User: A leucine sits between two threonines on a loop of this target, a RidA family protein. How does the starting nanobody meet it and the surrounding site?

Target: MQRAAITDAKTIGPYSPAQQVGNFLFVSGQIGLNTLTGKLESQDIETETRQVLVNLMGILQSAGYDSSNVVSTNVYLKDINDFVKMNVVYAKYFQEGNYPTRATVQVAALPKDARIEISAIAYKSNKK

Starting nanobody: DVQLVESGGGLVQPGGSLRLSCAASGRSIKYYTVGWFRQAPGKAREFVVAINGLNETIDAVSLEGRFTISRDNAKNTVYLQINSLRPEDTAVYYCASGVRVGDVDSRSESAWDYWGQGTLVTVSS

A model of the two together, with the target as the first chain:
């Protein structure tokens, strides 16, 4: 089984934005970098979560996937007390009745002092 | 394949207004940063304004707020409203789109992956 890096997104370190292996797409953890400035500028967890999910959806789309193809996410929070506010935003990017599996944990730190990071695995079957 | 097609350019009088359109195909613009650049004859292409997937905007300070960007996700189209046109605004206007992670500033031409062919705006003197 061959793997392929998704090359039309840029990164800041020694990792691929995503790797496609067969029908699976493995998407690196996204933080809420503002695509206008390249910086983490969100003022609250709700805005930062929106930026993370928009960044994630852009990578999915560049690889030919969409949110309905996401089968699993991991959510990393700086402060677990942001869980409810994060969920309200997160739910808007997936379809009720077809949410991906998920783990959510608090972490000691995230890159660039982010409040949230989300990684994903997507799957898209061949045509029937 | 992503394609960006600008339209709406033309000849206008000083003080007038134009609205340029950038129609995208091959990819939804909903999640991407889209921007406008311009190139006057004999000059380097320069940043005008950009909008991200959260509808936040950044513009070139020297343009004094005369250039407003907006997005219609249903039509997969981005607009540039140009007001109070001046002869120095005469240029070919380009639409650009890209996805970015990292510290690269959108005001830099090298930050953008996809470009349209441009539309000419001429402001008579």
């Amino acid at each position: 089984m061959q793997r392929a890096a998704i090359t039309d997104a840029k990164t800041i370190g020694p990792y691929s934005p995503a790797q496609q292996v067969g029908n699976f797409l493995f998407v690196s953890g996204q933080i809420g970098l503002n695509t206008l400035t390249g910086k983490l500028e969100s003022q609250d967890i709700e805005t930062e979560t929106r930026q993370v999910l928009v960044n994630l959806m852009g990578i999915l789309q560049s690889a030919g996937y969409d949110s309905s193809n996401v089968v699993s996410t991991n959510v990393y929070l700086k402060d677990i007390n942001d869980f409810v506010k994060m969920n309200v935003v997160y739910a808007k990017y997936f379809q009720e009745g077809n949410y991906p599996t998920r783990a959510t944990v608090q972490v000691a730190a995230l890159p660039k002092d982010a409040r949230i990071e989300i990684s994903a695995i997507a799957y898209k079957s061949n045509k029937k | 394949d992503v394609q960006l097609v600008e339209s709406g350019g033309g000849l206008v009088q000083p003080g007038g207004s134009l609205r340029l359109s950038c129609a995208a195909s091959g990819r939804s613009i909903k999640y991407y940063t889209v921007g406008w650049f311009r190139q006057a004859p004999g000059k380097a292409r320069e940043f005008v304004v950009a909008i991200n997937g959260l509808n936040e905007t950044i513009d070139a300070v020297s343009l004094e707020g005369r250039f407003t960007i907006s997005r219609d996700n249903a039509k997969n189209t981005v607009y540039l409203q140009i007001n109070s046109l001046r002869p120095e605004d005469t240029a070919v206007y380009y639409c650009a789109s890209g996805v970015r992670v990292g510290d690269v500033d959108s005001r830099s031409e090298s930050a953008w992956d996809y470009w349209g062919q441009g539309t000419l705006v001429t402001v008579s003197s």

Model: The structures and binding outcomes here are computational estimates, and none has been measured. With each chain numbered sequentially, that leucine is target Leu36, which touches binder Asn52 and Ile58 in CDR2 and Ser106 in CDR3. Binder Tyr31 in CDR1 and Leu54 in CDR2 rest against a target helix around Val54, while binder Arg27 and Tyr114 engage target Asp8.

User: What does N52S/R100H/V101T/D103G do?

Model: It is predicted to be strongly beneficial and becomes the running best. In CDR3, His100 hydrogen-bonds to the backbone of target Thr35, and Thr101 settles against target Asn55 and Ile59, where the old residues made only glancing contacts. Binder Gly102 and Val104 gain backbone bonds to target Lys10 and Gly38. Ser52 keeps touching target Leu36 but gives up a bond to Asn34. Flexible Gly103 may help CDR3 fit, though no change can be credited alone.

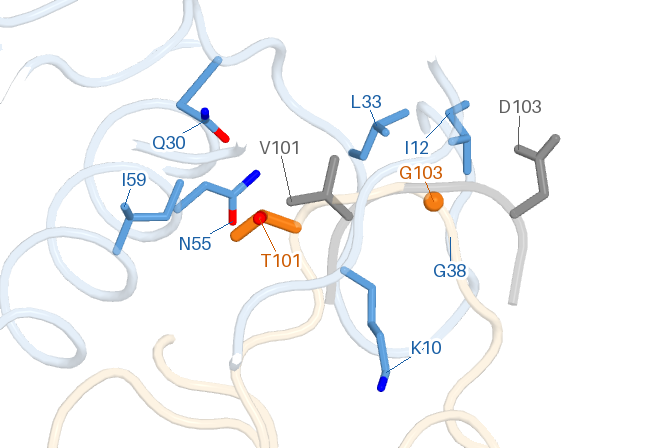
V101T and D103G near target Ile12, Gly38, Asn55 and Ile59, with old side chains gray, new ones orange and target residues blue. Throughout, dashed lines are the polar contacts of just the one model drawn; only those that persist from model to model count as bonds in the text.

User: What about adding D105S/S106G in CDR3?

Model: Predicted affinity is lower, so neither change is kept. Gly106 retains the backbone bond to target Leu36, but loses serine's close fit against it and the bond to target Thr35. Binder position 105 stays peripheral, which suggests the missing serine side chain is the cost.

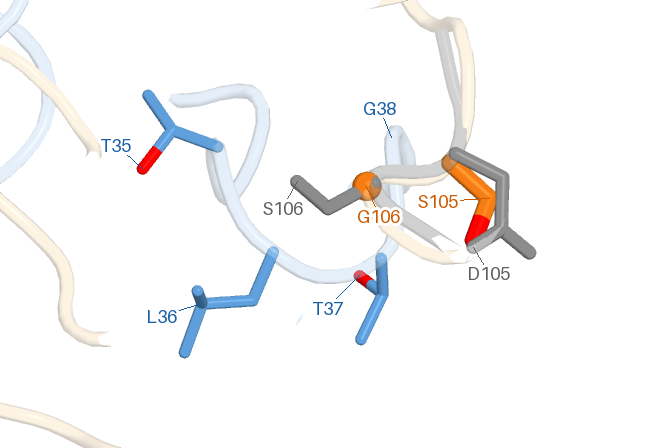
S106G and D105S beside target Thr35, Leu36, Thr37 and Gly38.

User: And G53N/L54H in CDR2?

Model: This variant is predicted to be strongly deleterious. Binder Leu54 lies across target Arg50, Gln51 and Val54, whereas histidine keeps only Val54, and Asn53 merely grazes the target. CDR1 also loses contacts with target Gln61 and Ser62. A flat, polar ring may fit this helix less well than leucine.

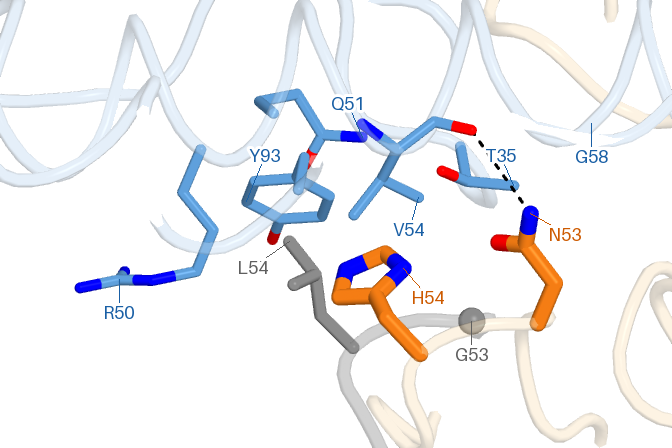
L54H and G53N with target Arg50, Gln51 and Val54.

User: How does H100D/G102E fare?

Model: Predicted affinity is much lower. Asp100 still touches target Thr35 but loses the bond to its backbone, plausibly because aspartate lacks histidine's side-chain donor. Glu102 reaches target Ile12, Tyr15 and Leu33, but glycine's backbone bonds to Lys10 and Ile12 disappear. New side-chain contacts need not repay lost backbone pairing.

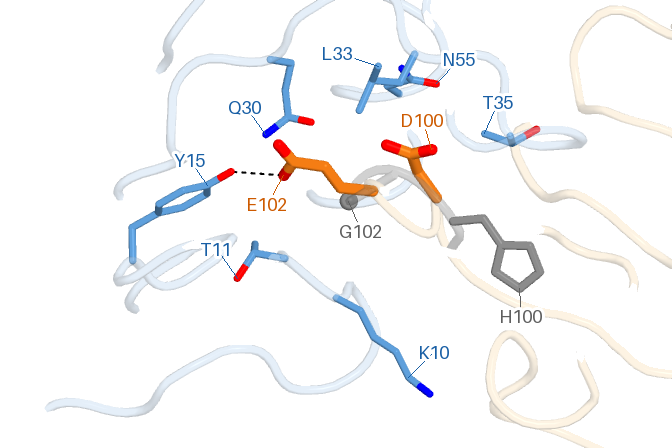
G102E and H100D among target Lys10, Tyr15, Leu33 and Thr35.

User: What happens with Y31I/E56M?

Model: The pair is predicted to be strongly deleterious. It removes the tyrosine resting on target Met57 and the glutamate bonded to target Asn34. No reliable bound arrangement emerges, so contacts cannot show which loss matters.

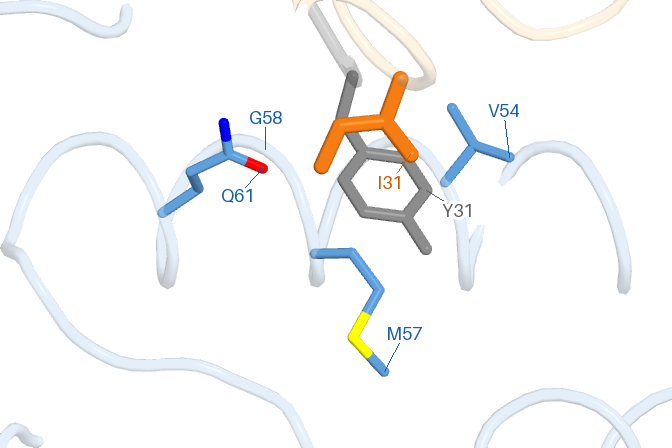
Y31I beside target Val54, Met57, Gly58 and Gln61.

User: And G103Y/Y114H?

Model: Affinity is predicted to be lower. Tyr103 leans on target Ile12 and Leu33, which glycine hardly reaches, but His114 loses tyrosine's hydrogen bond and close contact with target Asp8. That loss may outweigh the gain, or CDR3 may need glycine's flexibility.

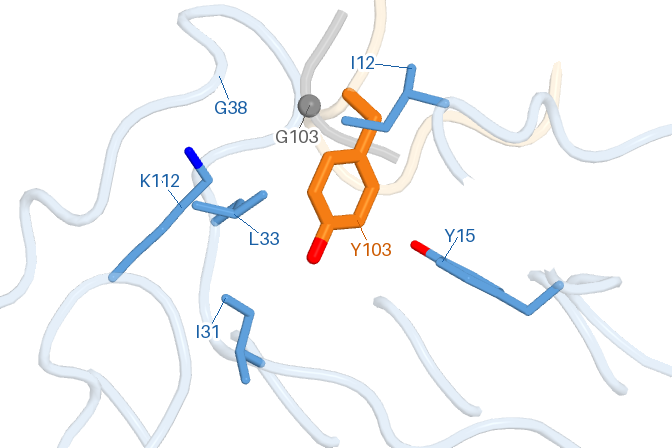
G103Y near target Ile12, Leu33 and Gly38.

User: What about R27K/G103T/S106L/R107S?

Model: Predicted affinity is far lower. Lys27 keeps the positive charge but loses arginine's salt bridge to target Asp8 and bond to Ser62, perhaps because only the broad guanidinium group can serve both. Leu106 touches target Leu36 without serine's hydrogen bonds. Binder Thr103 and Ser107 make little or no contact.

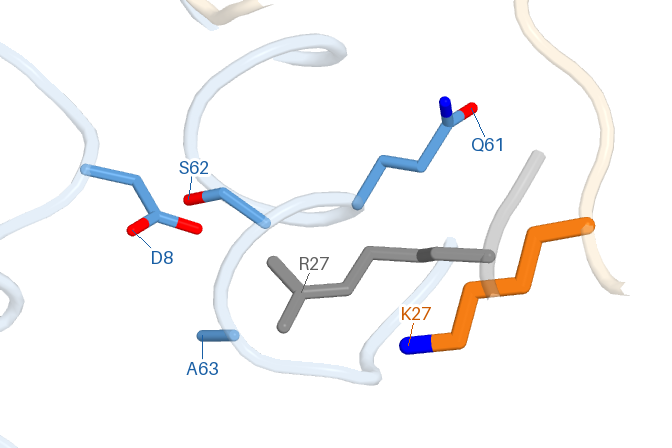
R27K with target Asp8, Gln61 and Ser62.

User: How does K30S/I58R compare?

Model: It is predicted to be beneficial, and both changes join the running best. In CDR1, Ser30 bonds to target Gln61 through backbone and side chain, where lysine only brushes it. Arg58 preserves isoleucine's contact with target Leu36 and adds a bond to its backbone, a natural use of a long side chain with a polar tip. Either change could account for the gain.

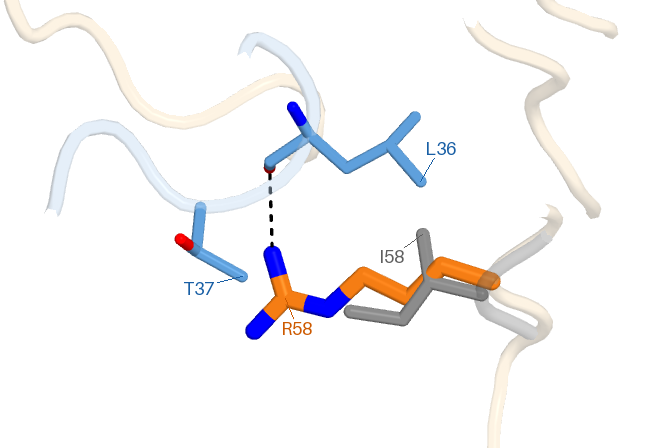
I58R beside target Leu36 and Thr37.

User: What does S52G/D105N do?

Model: Predicted affinity is much lower. Gly52 loses serine's snug contact with target Leu36, and binder position 105 goes from faint contact to nothing steady. Binder Glu56 and His100 also lose their bonds to target Asn34 and Thr35, so the small serine may help seat this target loop.

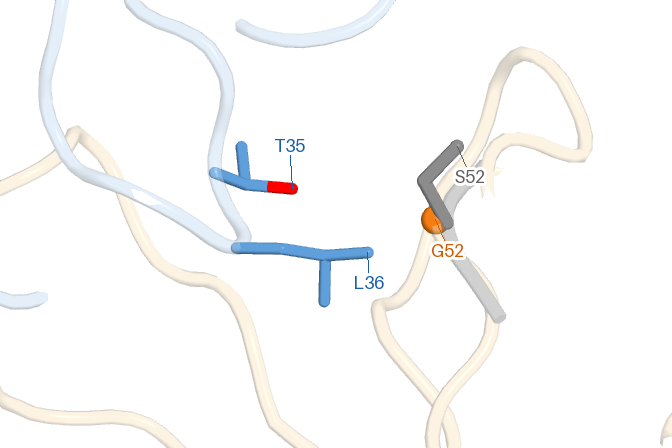
S52G next to target Thr35 and Leu36.

User: And G53N/V104R?

Model: Predicted affinity is higher, making this the running best. Where glycine scarcely meets the helix, Asn53 hydrogen-bonds to target Gln51 and Asn55 and touches Val54. Arg104 keeps valine's contact with target Lys10 but loses the backbone bond to Gly38. The contacts point to Asn53 and suggest that its earlier pairing with L54H masks a benefit, though neither variant isolates it.

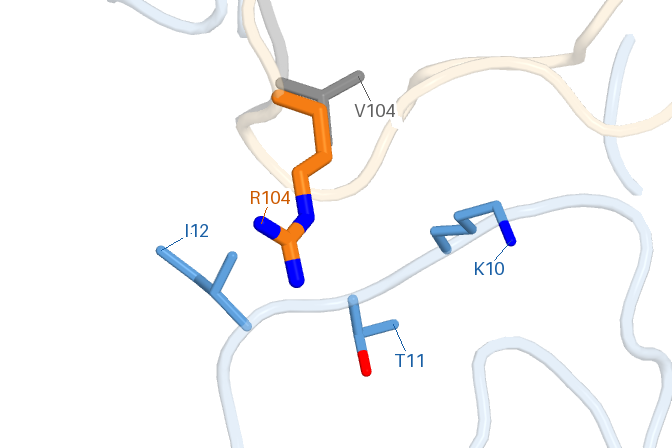
V104R with target Lys10, Thr11 and Ile12.

User: What comes of S30R/S106G?

Model: The variant is predicted to be deleterious. Arg30 loses serine's bonds to target Gln61, and Gly106 all but lets go of target Leu36. Both positions seem suited to a short side chain that hydrogen-bonds at close range.

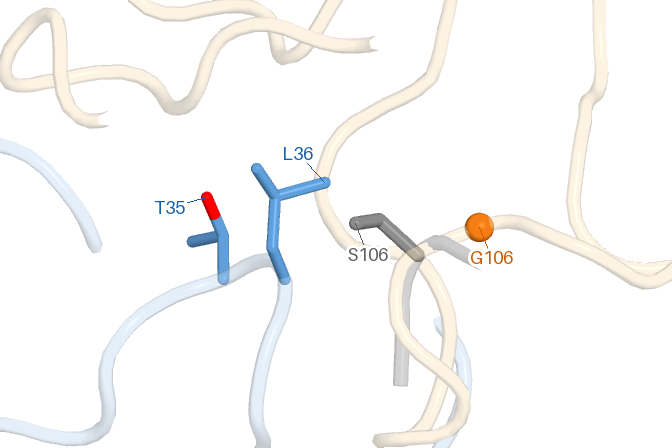
S106G beside target Thr35 and Leu36.

User: How about Y31R/G102R?

Model: Affinity is predicted to be far lower. Arg31 stays on the helix but loses tyrosine's contact with target Val54 and its backbone bond to Gln61. Arg102 puts a positive charge beside target Lys10, where glycine has none, so repulsion may add to the poorer fit.

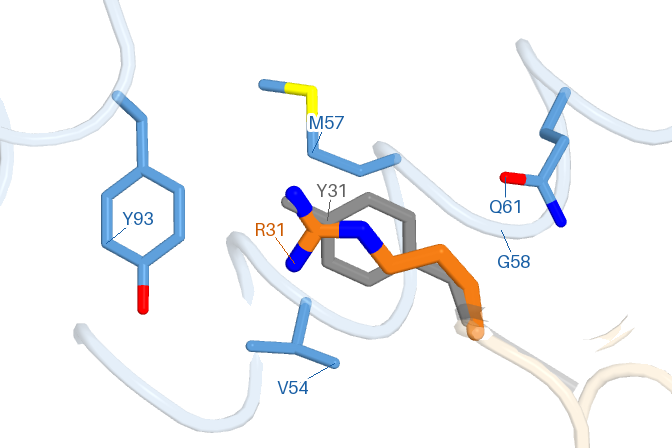
Y31R near target Val54, Met57, Gly58 and Gln61.

User: And S28Y/T33D/G102I/S110P?

Model: Together they are predicted to be strongly deleterious. The binder shifts, with Ile102 reaching target Ile12, Tyr15 and Pro17, and Asp33 and Pro110 newly meeting target Leu36. Tyr28 bonds to target Gln61 through its backbone instead of its side chain, and binder Arg27 loses its salt bridge to Asp8. Bulk replacing Gly102 may drive the shift, but the causes are entangled.

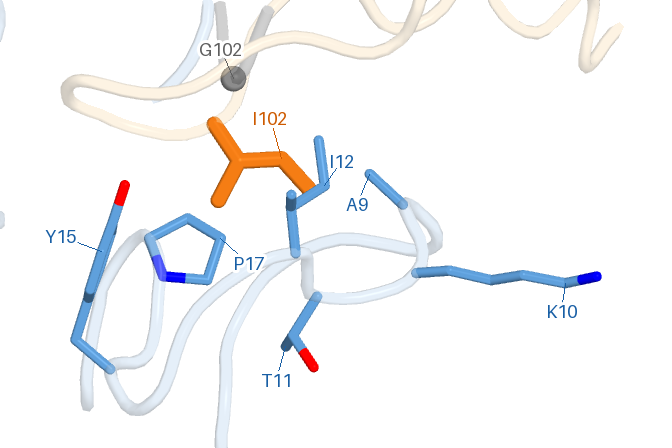
G102I among target Lys10, Ile12, Tyr15 and Pro17.

User: What does Y31F/E56D/R58E/H100R give?

Model: Lower predicted affinity. Phe31 preserves tyrosine's helix contacts, and Asp56 keeps the bond to target Asn34. Glu58 and Arg100, however, lose the bonds to the backbone of target Leu36 and Thr35, making them the likelier causes.

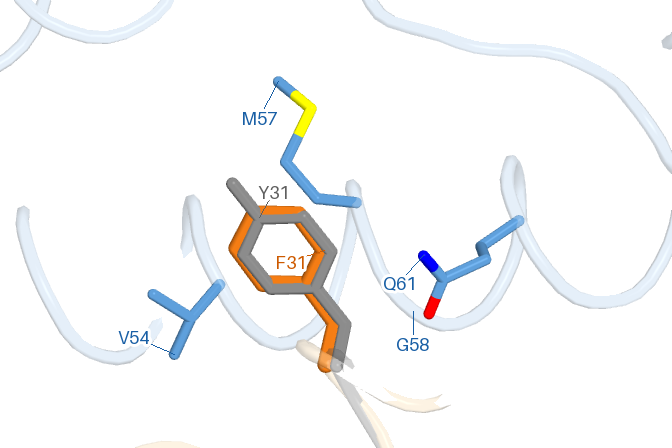
Y31F with target Val54, Met57 and Gln61.

User: What about T33P/Y114F?

Model: This pair is predicted to be deleterious. Pro33 touches target Thr35 and Phe114 touches target Asp8, but each lacks the old residue's hydroxyl and its hydrogen bond. Nonpolar contact appears a poor substitute at these polar spots.

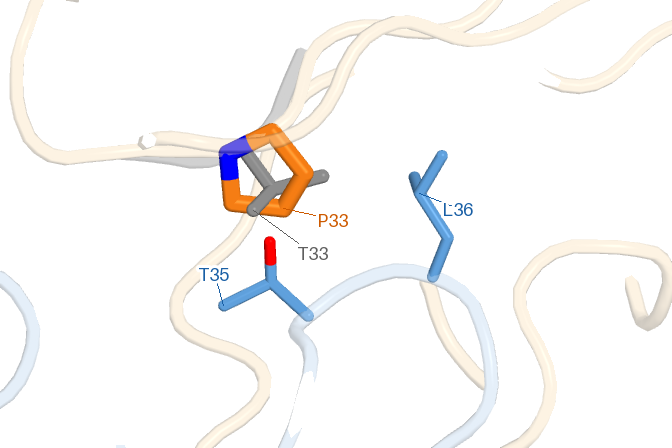
T33P beside target Thr35 and Leu36.

User: And Y31E/G98N/A111M/Y114K?

Model: Predicted affinity is much lower. The variant has no dependable modelled complex, so any explanation is tentative. Charged residues replace the tyrosines facing the target helix and Asp8, while binder positions 98 and 111, previously making little or no contact, gain bulk.

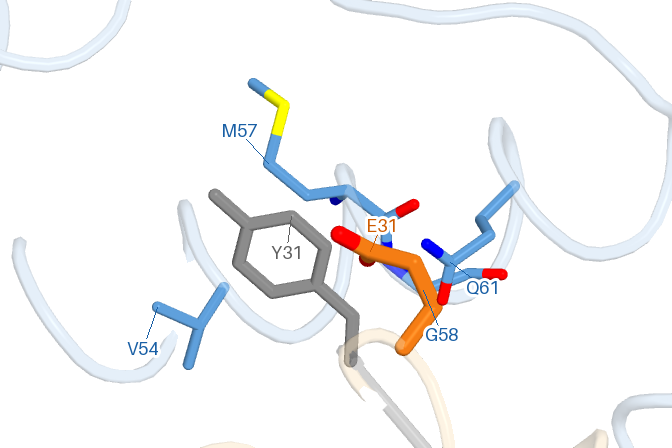
Y31E laid onto the running best's pose, near target Val54, Met57 and Gln61.

User: Which design is best overall?

Model: The one carrying K30S/N52S/G53N/I58R/R100H/V101T/D103G/V104R. Its predicted affinity is much higher than the starting nanobody's, and its interface is modelled with confidence.

Final nanobody: DVQLVESGGGLVQPGGSLRLSCAASGRSISYYTVGWFRQAPGKAREFVVAISNLNETRDAVSLEGRFTISRDNAKNTVYLQINSLRPEDTAVYYCASGVHTGGRDSRSESAWDYWGQGTLVTVSS

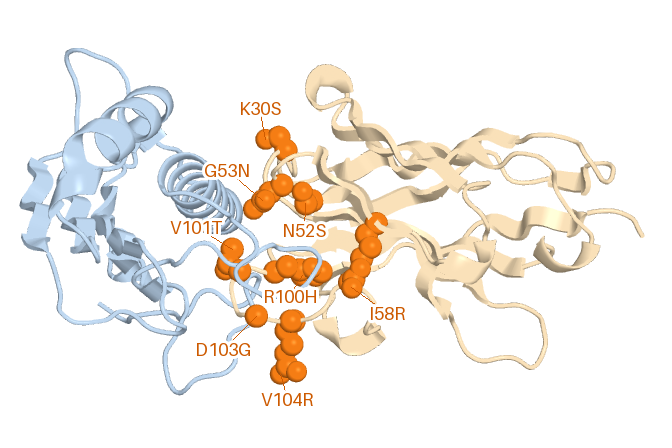
The whole final complex, with the target pale blue, the binder pale orange and side chains that differ from the start as orange spheres.

User: What does this target want from a binder?

Model: Every variant combines changes, so preferences at single positions are inferences. Around target Leu36, the predictions favor close contact plus hydrogen bonds to the loop's backbone: small serines at binder positions 52 and 106, and the donors Arg58 and His100. Binder Thr33 and Glu56 add bonds to target Thr35 and Asn34.

Along the target helix, they favor an aromatic ring at binder position 31 and leucine at 54, flanked by short polar Ser30 and Asn53, with Thr101 alongside. At target Asp8, they favor binder Arg27 and the hydroxyl-bearing Tyr114.

They disfavor bulky or charged replacements for binder Gly102, trimming Ser52 or Ser106 to glycine, removing the ring at position 31, and trading established hydrogen bonds for extra side-chain contact.